# Nanobody substitutions at the surface of an antibiotic biosynthesis monooxygenase

Target, an antibiotic biosynthesis monooxygenase from Flavobacteriia: MTTKVITRLVHLQITIDRCADFEAFVGPRMGRIAAQPGCLGVRLLHGQPGHYFTVSEWVEEKDLEAYRDSSLFAEIWPTVKPWFAAKAEAWTTTQIPF

Starting binder, a nanobody (VHH): QVKLEESGGGLVQAGRSLRLSCAASEHLSSFKAMGWFRQAPGKERESVAVINGRGDTISYADSVKGRFTISRDNAKKTLYLQMNSLKPEDTAVYYCAALGKDRPTYISWGQGTQVTVSS

Folding the sequences together gives this model.
Amino acid sequence: MTTKVITRLVHLQITIDRCADFEAFVGPRMGRIAAQPGCLGVRLLHGQPGHYFTVSEWVEEKDLEAYRDSSLFAEIWPTVKPWFAAKAEAWTTTQIPF
Amino acid sequence: QVKLEESGGGLVQAGRSLRLSCAASEHLSSFKAMGWFRQAPGKERESVAVINGRGDTISYADSVKGRFTISRDNAKKTLYLQMNSLKPEDTAVYYCAALGKDRPTYISWGQGTQVTVSS
């Protein structure tokens, strides 16, 4: 029996003068995201200056929803949101097998 | 195809312990993550515990923290769940699950093992 993994992609643009603050705040907290019930993994990626991505994997969409309703999310999101240079973008996906 | 086979379930008195085993058909290094999930009658399946491939990140459901421990033995290709201080609310079918590094699209599931905790 198999089920498809849920992959959540988030793209954040952070003002250049706050990138060090963003990494210092979010980086140490990534392990706590990875330890959320139903989380199968998370990565924090840096692209062009100021562009950050998180890629996380979840057993089911309800596990992702529970994380988004968690005290951890409530700690992270309001702290980093003032540093956004643009509106955050996010997508919930499943992989097309090949 | 990955095969996962659970064992160690049974009927147990509240306050006692059980250890579940999940034998994998592949070396555990081939998995990005493995975990235990449970489904009680009339309820949705819920995460109990998940361990990542490196073994350095572990999650537990709040209802089992401090009582349950996930671990693995790479030489035996086996994932474990030590369940202490069992409560009637822990009664469920317990499933082993794994996400492969080569096939990150699909979560593989075992057939499940019944755990029944009597008061």

The site comprised the target's N-terminal segment (Met1 to Val5), the stretch from Ala34 to Gly41, residues between Glu57 and Lys62, and the C-terminal tail. The binder's CDR3 ran along the N-terminal segment, CDR2 lay against target Ala34 and Ala35, and CDR1 reached target Leu40 and Glu57, with framework residues completing the interface. Numbering was sequential along each chain and followed no antibody scheme.

Structures and effects on binding all came from a computational model of the interface, and none was measured. Each trial introduced substitutions into the best binder so far, termed the reference.

## The CDR2 edge and the contacts around CDR3

In trial 1, p.Ser59Phe decreased predicted affinity relative to the starting design. Ser59 in CDR2 had rested against target Ala35, whereas the variant could not be placed reliably. The aromatic ring may have been too bulky for a position so close to the target helix.

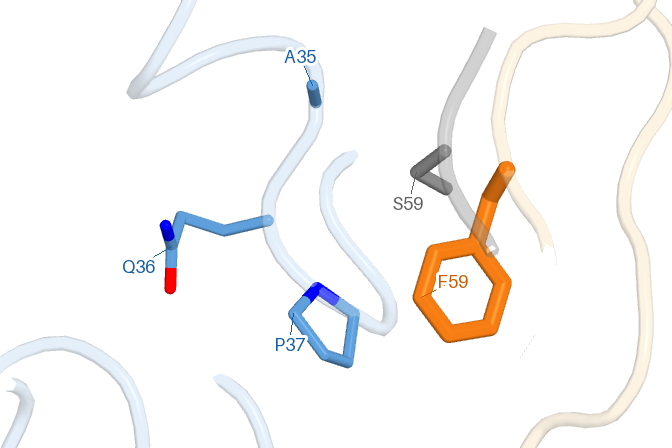
The p.Ser59Phe substitution, with the old side chain in gray, the new one in orange and target Ala35, Gln36 and Pro37 in blue. Only one of the repeated predictions is pictured each time, with dashes for its possible hydrogen bonds; some don't hold up in repeat predictions, and the text doesn't count them.

Trial 2 combined p.Thr105Arg and p.Ile107Val in CDR3 and scored below the reference. Thr105 had contacted target Gln95 and Pro97, while Ile107 had packed against a hydrophobic patch formed by target Val5, Leu40 and Val59. The variant's binding mode was uncertain. Crowding by arginine or poorer filling by valine could have contributed.

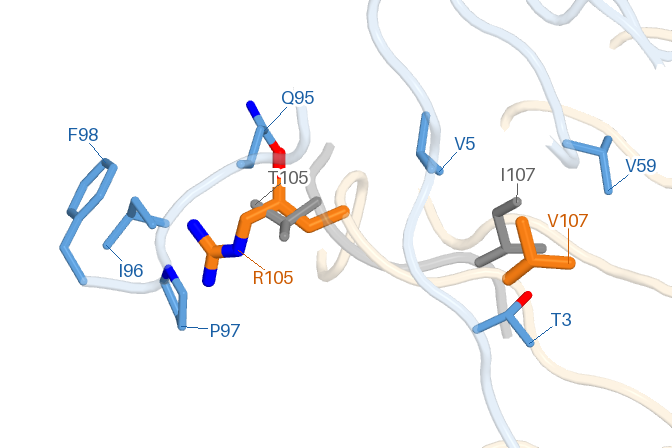
The p.Thr105Arg and p.Ile107Val substitutions with target Thr3, Val5, Val59, Gln95 and Pro97.

Predicted affinity decreased sharply with p.Leu99Phe and p.Tyr106Pro in trial 3. In CDR3, Leu99 had touched target Leu40, and Tyr106 had lain against target Thr2, Lys4 and Pro97. No dependable complex emerged. Proline might have distorted the backbone pairing of its neighbours with target Val5 and Thr3, although neither substitution was isolated.

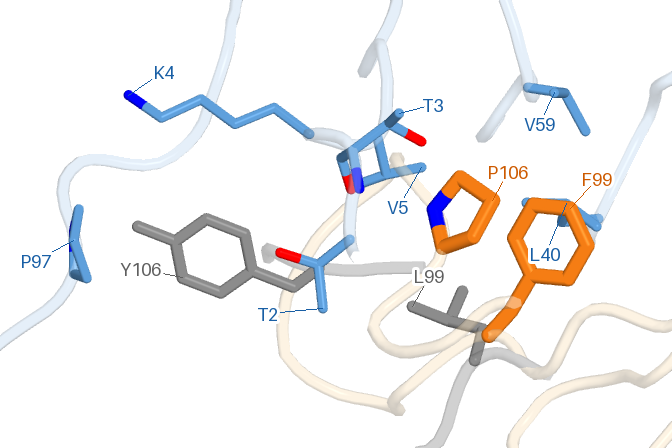
The p.Leu99Phe and p.Tyr106Pro variant laid onto the earlier pose, with target Thr2, Lys4, Leu40 and Pro97.

Trial 4 paired p.Ala33Gly in CDR1 with p.Ser108Phe in CDR3 and scored far below the reference. Ala33 had contacted target Leu40, whereas Ser108 had only grazed target Met1 and Thr2. Glycine removed a methyl group and could have loosened CDR1, but without a reliable structure the cause remained open.

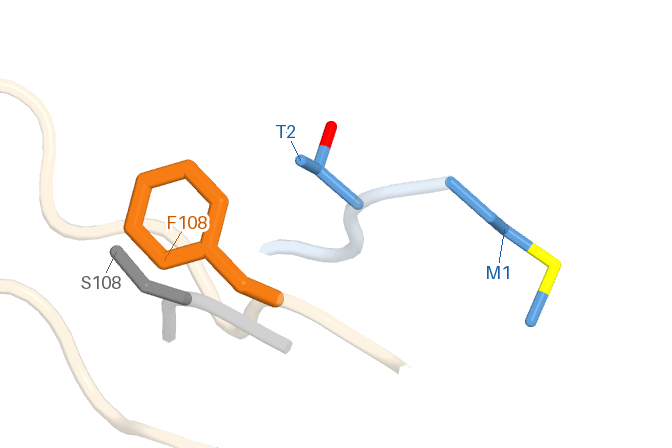
The p.Ser108Phe substitution beside target Met1 and Thr2.

In trial 5, p.Ala33Glu with p.Tyr106Met produced a large decrease in predicted affinity. The pair put a charge where alanine had met target Leu40 and removed the ring beside target Thr2, Lys4 and Pro97. The new contacts could not be established. Burying a carboxylate against leucine was one plausible cost.

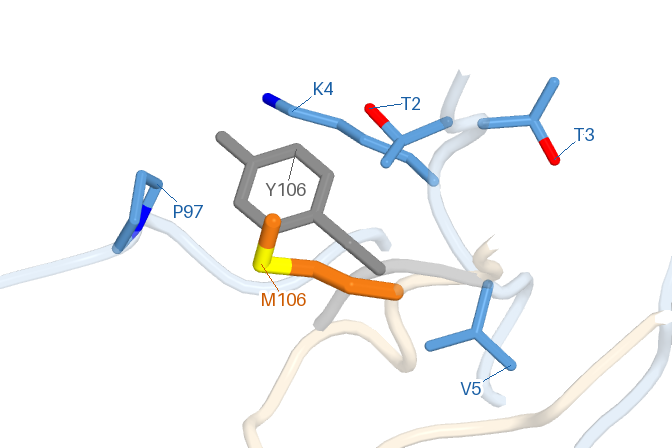
The p.Tyr106Met substitution laid onto the earlier pose, with target Thr2, Lys4 and Pro97.

Trial 6 tested p.Tyr106Trp alone, which scored far below the reference. Tyrosine's packing against target Thr2, Lys4 and Pro97 gave way to a poorly defined complex. Aromatic character was therefore insufficient, and the larger indole may not have fitted beside the target strand.

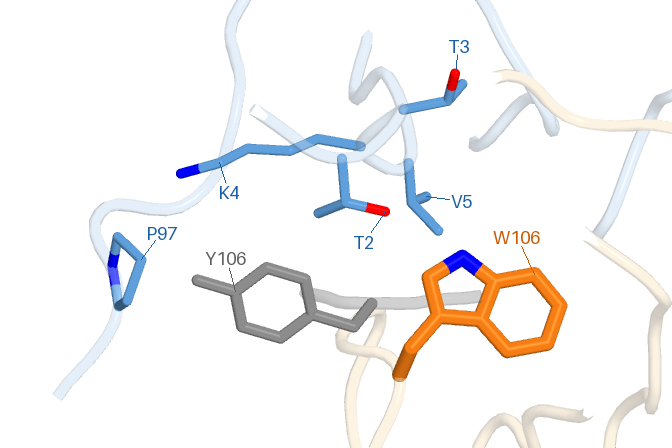
The p.Tyr106Trp substitution with target Thr2 through Val5 and Pro97.

In trial 7, p.Thr105Gly increased predicted affinity, and the variant became the reference. Glycine kept the backbone hydrogen bond to target Val5 and bonded to target Gln95 through its own backbone. Threonine's packing on target Gln95 and Pro97 disappeared, as did that of binder Tyr106 on target Thr2 and Pro97. These losses did not explain the gain, though glycine's flexibility may have eased the backbone pairing.

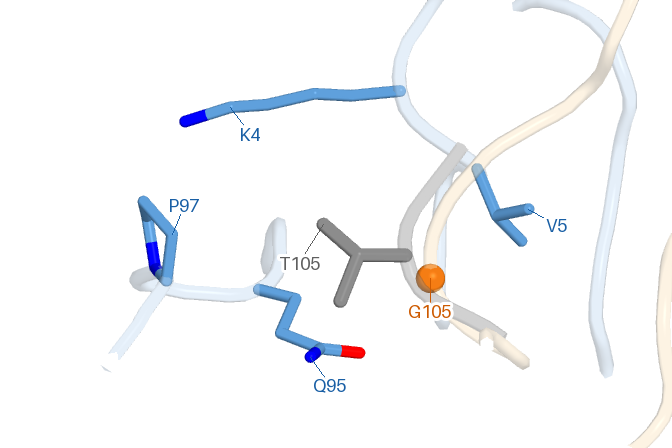
The p.Thr105Gly substitution with target Lys4, Val5, Gln95 and Pro97.

## The surface around target Ala35 and Leu40

Trial 8 added p.Asn52Gln in CDR2 and scored above the Gly105 reference. Asn52 had made no consistent contact. Gln52 formed hydrogen bonds to the backbone of target Ala34 and Cys39 and packed against target Leu40, suggesting that one extra methylene brought the amide within reach. The substitution was carried forward with Gly105.

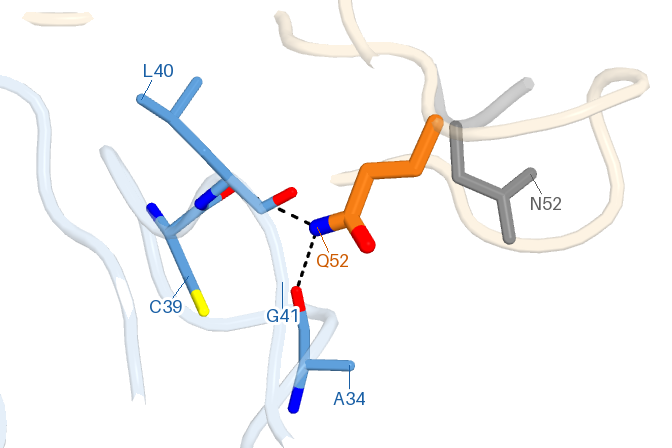
The p.Asn52Gln substitution with target Ala34, Cys39, Leu40 and Gly41.

With p.Leu99Ala in trial 9, predicted affinity decreased steeply. In the reference, this CDR3 leucine lay against target Val5 and Leu40, while alanine maintained no contact. Covering that hydrophobic surface appeared to require a longer side chain.

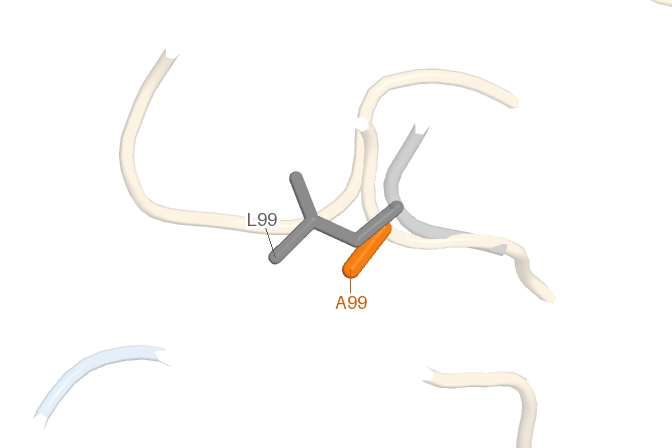
The p.Leu99Ala substitution, with the old binder laid onto the new pose and no target residue near enough to draw.

The p.Ser59Ile variant of trial 10 scored far below the reference. Isoleucine extended serine's contact with target Ala35 to Ala34, and binder Glu44 gained a salt bridge with target Lys62. However, binder Ala33 and Thr57 lost their packing on target Leu40 and Ala34, respectively, and binder Ser47 lost its hydrogen bond to target Gly38. The branched side chain may have shifted the surrounding interface.

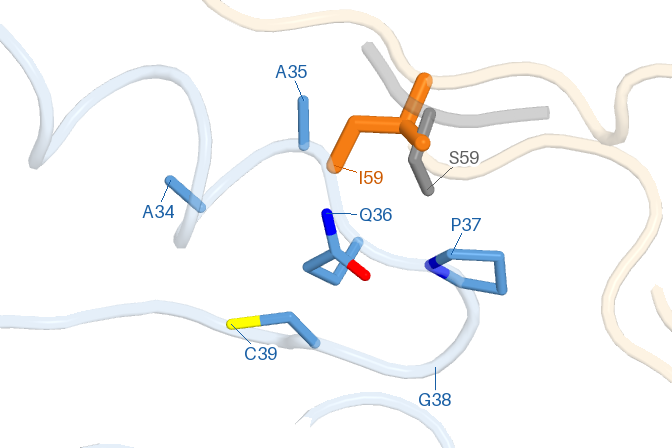
The p.Ser59Ile substitution with target Ala34 through Cys39.

## CDR3 and the target's termini

Trial 11 introduced p.Pro104Asn and p.Ile107Arg, and predicted affinity decreased greatly. Pro104 had made only marginal contact, whereas Ile107 had occupied the patch of target Val5, Leu40 and Val59. The variant had no well-defined placement. A charge in that nonpolar patch seemed the likelier liability, but the substitutions were not separated.

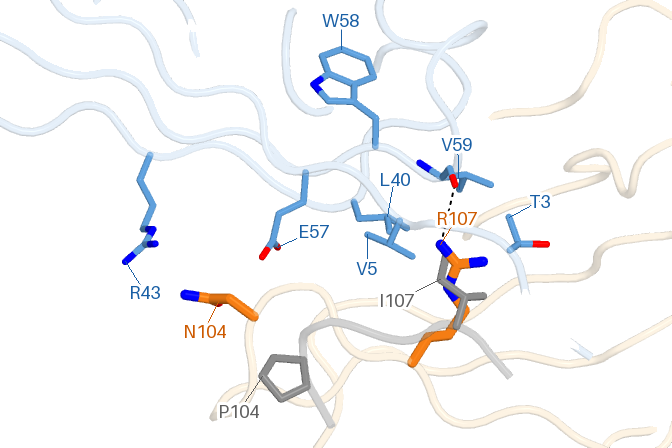
The p.Pro104Asn and p.Ile107Arg substitutions with target Val5, Leu40, Glu57 and Val59.

Trial 12 introduced p.Pro104Arg and p.Tyr106Leu, which together scored above the reference and were both retained. Arg104 packed against target Pro97, which proline had not reached. Leu106 only brushed the target strand, where tyrosine had rested on Lys4. Binder Arg103 also gained a backbone hydrogen bond to target Gln95 and packing on target Phe98. Closer engagement of the tail may have accounted for the gain, though neither substitution could be credited alone.

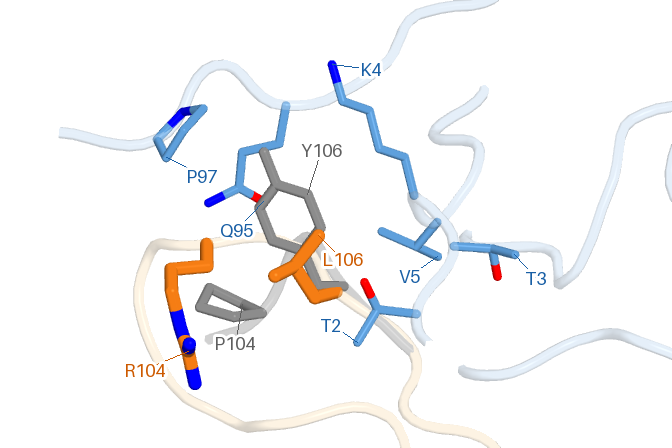
The p.Pro104Arg and p.Tyr106Leu substitutions with target Thr2, Lys4, Gln95 and Pro97.

Against this new reference, p.Ile107Tyr caused a large decrease in predicted affinity in trial 13. Isoleucine had combined a backbone hydrogen bond to target Thr3 with packing on target Val5, Leu40 and Val59. The tyrosine variant yielded no trustworthy arrangement, suggesting that the patch could not accommodate a long ring with a polar tip.

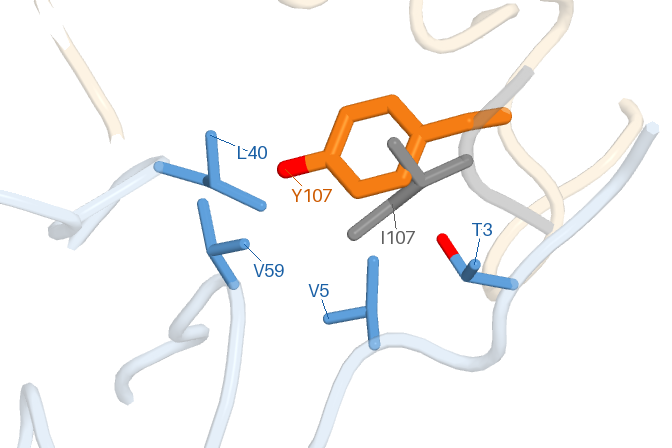
The p.Ile107Tyr substitution with target Thr3, Val5, Leu40 and Val59.

In trial 14, p.Arg104Lys with p.Ile107Phe scored far below the reference. Lysine kept the charge but scarcely reached target Pro97. Phe107 preserved the contacts with target Thr3, Leu40 and Val59 but lost Val5. Elsewhere, binder Leu106 gained packing on target Thr2, and binder Glu44 lost it on target Lys62. A poorer fit at either substituted position could have been responsible.

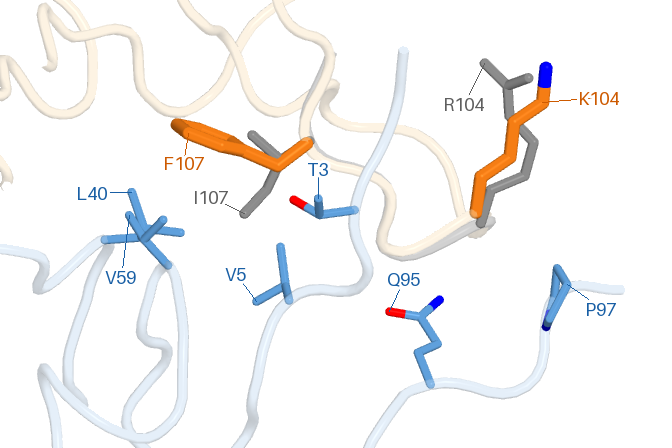
The p.Arg104Lys and p.Ile107Phe substitutions with target Val5, Leu40, Val59 and Pro97.

Predicted affinity was essentially unchanged by p.Ser108Phe alone in trial 15, so the reference stood. Phenylalanine packed against target Thr2, which serine had only skimmed, without evident benefit. This tolerance pointed to p.Ala33Gly as the likelier problem in trial 4, although the background had since changed.

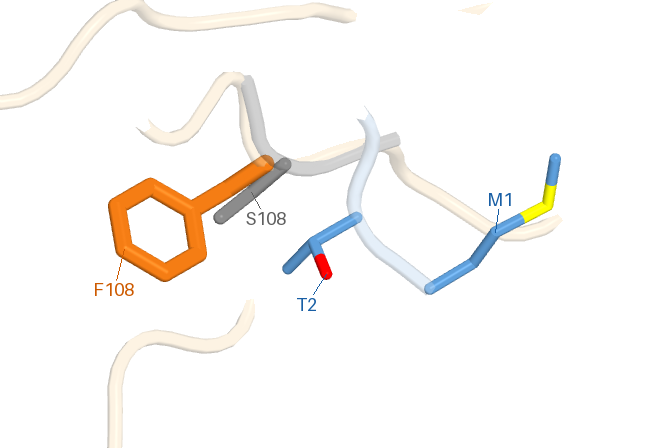
The p.Ser108Phe substitution with target Met1 and Thr2.

## The CDR2 flank and the hydrophobic patch

Trial 16, p.Ile58Leu in CDR2, scored about level with the reference and was not carried forward. Isoleucine had made no persistent contact, and leucine only glanced off target Ala35. Binder Val50 gained packing on target Leu40, but position 58 itself appeared too peripheral for this conservative exchange to matter.

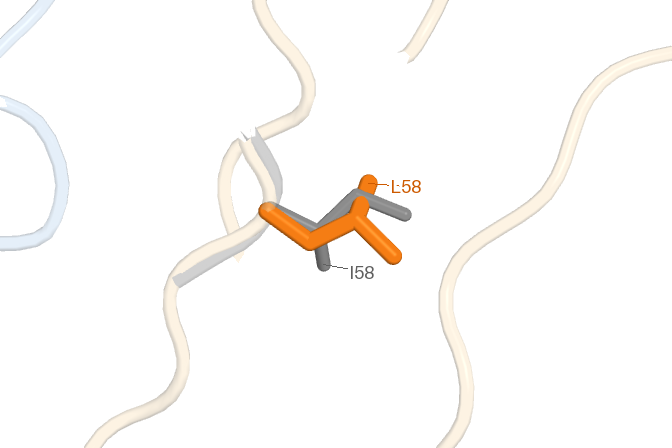
The p.Ile58Leu substitution, with no target residue close enough to be shown.

Combining p.Leu99Glu and p.Ile107Pro in trial 17 decreased predicted affinity severely. Both original CDR3 residues had covered target Val5 and Leu40, and the variant could not be positioned with confidence. Glutamate brought charge to a hydrophobic contact, while proline lacked the backbone NH used in strand pairing and might have disrupted the bond to target Thr3. Either could have contributed.

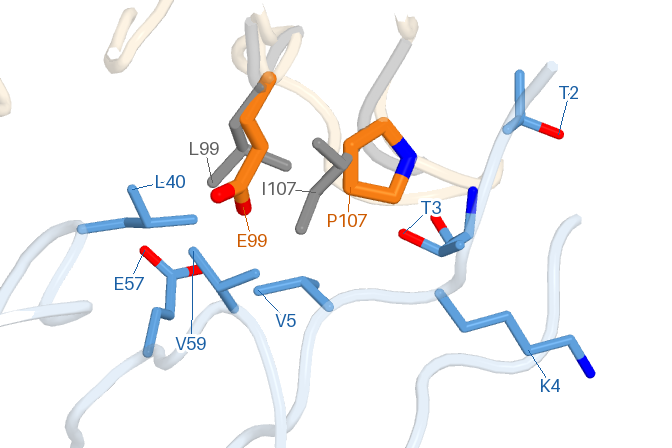
The p.Leu99Glu and p.Ile107Pro variant laid onto the earlier pose, with target Thr3, Val5, Leu40 and Glu57.

In trial 18, p.Ser59Asn scored below the reference. Serine had simply touched target Ala35. Asparagine packed on target Ala35 and Gln36 and hydrogen-bonded to the target backbone at Ala34, Gln36 and Cys39. Binder Val50 gained contact with target Leu40, while binder Thr57 lost contact with target Ala35. The added bonds did not explain the decrease, but all replacements tried for Ser59 were larger and scored lower, suggesting limited room.

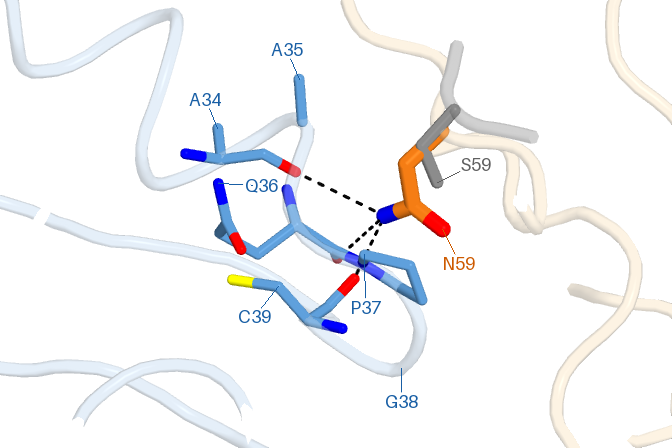
The p.Ser59Asn substitution with target Ala34, Ala35, Gln36 and Cys39.

Trial 19 paired p.Leu99Tyr with p.Ile107Leu and left predicted affinity about the same, so neither was retained. Leu107 kept the contacts with target Thr3 and Val59 but lost Val5 and Leu40. Tyr99 still covered the latter residues and added packing and a hydrogen bond with target Glu57, while binder Leu106 gained contact with target Thr2. Gains at position 99 may have offset losses at 107.

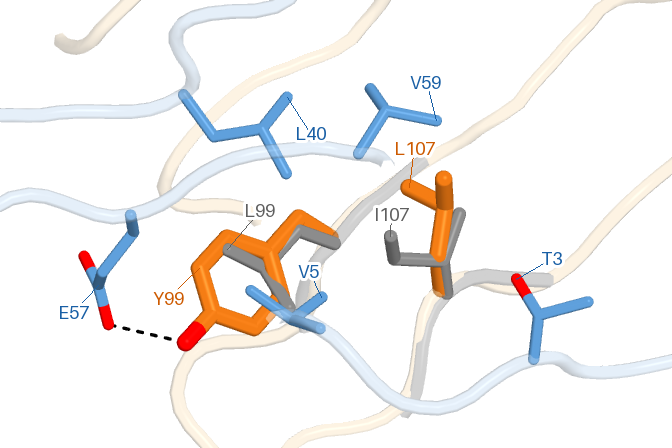
The p.Leu99Tyr and p.Ile107Leu substitutions with target Thr3, Val5, Leu40, Glu57 and Val59.

## The whole interface

The best design, from trial 12, carried p.Asn52Gln, p.Pro104Arg, p.Thr105Gly and p.Tyr106Leu. It scored far above the starting design, and its interface was predicted with confidence.

Final sequence: QVKLEESGGGLVQAGRSLRLSCAASEHLSSFKAMGWFRQAPGKERESVAVIQGRGDTISYADSVKGRFTISRDNAKKTLYLQMNSLKPEDTAVYYCAALGKDRRGLISWGQGTQVTVSS

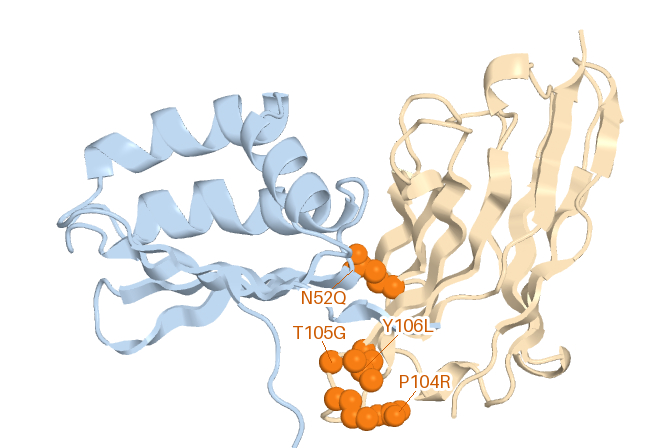
The final complex, with the target in pale blue, the binder in pale orange and side chains that differ from the start as orange spheres.

The predictions favored a binder whose backbone paired with the target's N-terminal segment, joining binder Gly105, Ile107 and Trp109 to target Val5, Thr3 and Met1. They also favored nonpolar cover for target Val5, Leu40 and Val59, supplied by binder Ala33, Phe37, Leu99, Ile107 and Trp109. Tyr99 with Leu107 was a comparable alternative. Salt bridges from binder Lys32 and Arg45 to target Glu57 and Glu60 persisted, although no trial tested them.

Around this core, the preferred binder had glutamine at 52 to reach the target backbone, a small serine at 59 and glycine at 105. Arg104 and Leu106 were favored as a pair, with binder Arg103 and Arg104 engaging the target's tail. The predictions argued against enlarging position 59, shortening 99 to alanine, and placing tryptophan at 106 or tyrosine at 107. On the weaker evidence of paired substitutions, they also disfavored proline at 106 or 107, phenylalanine at 107, and charged side chains facing the hydrophobic patch.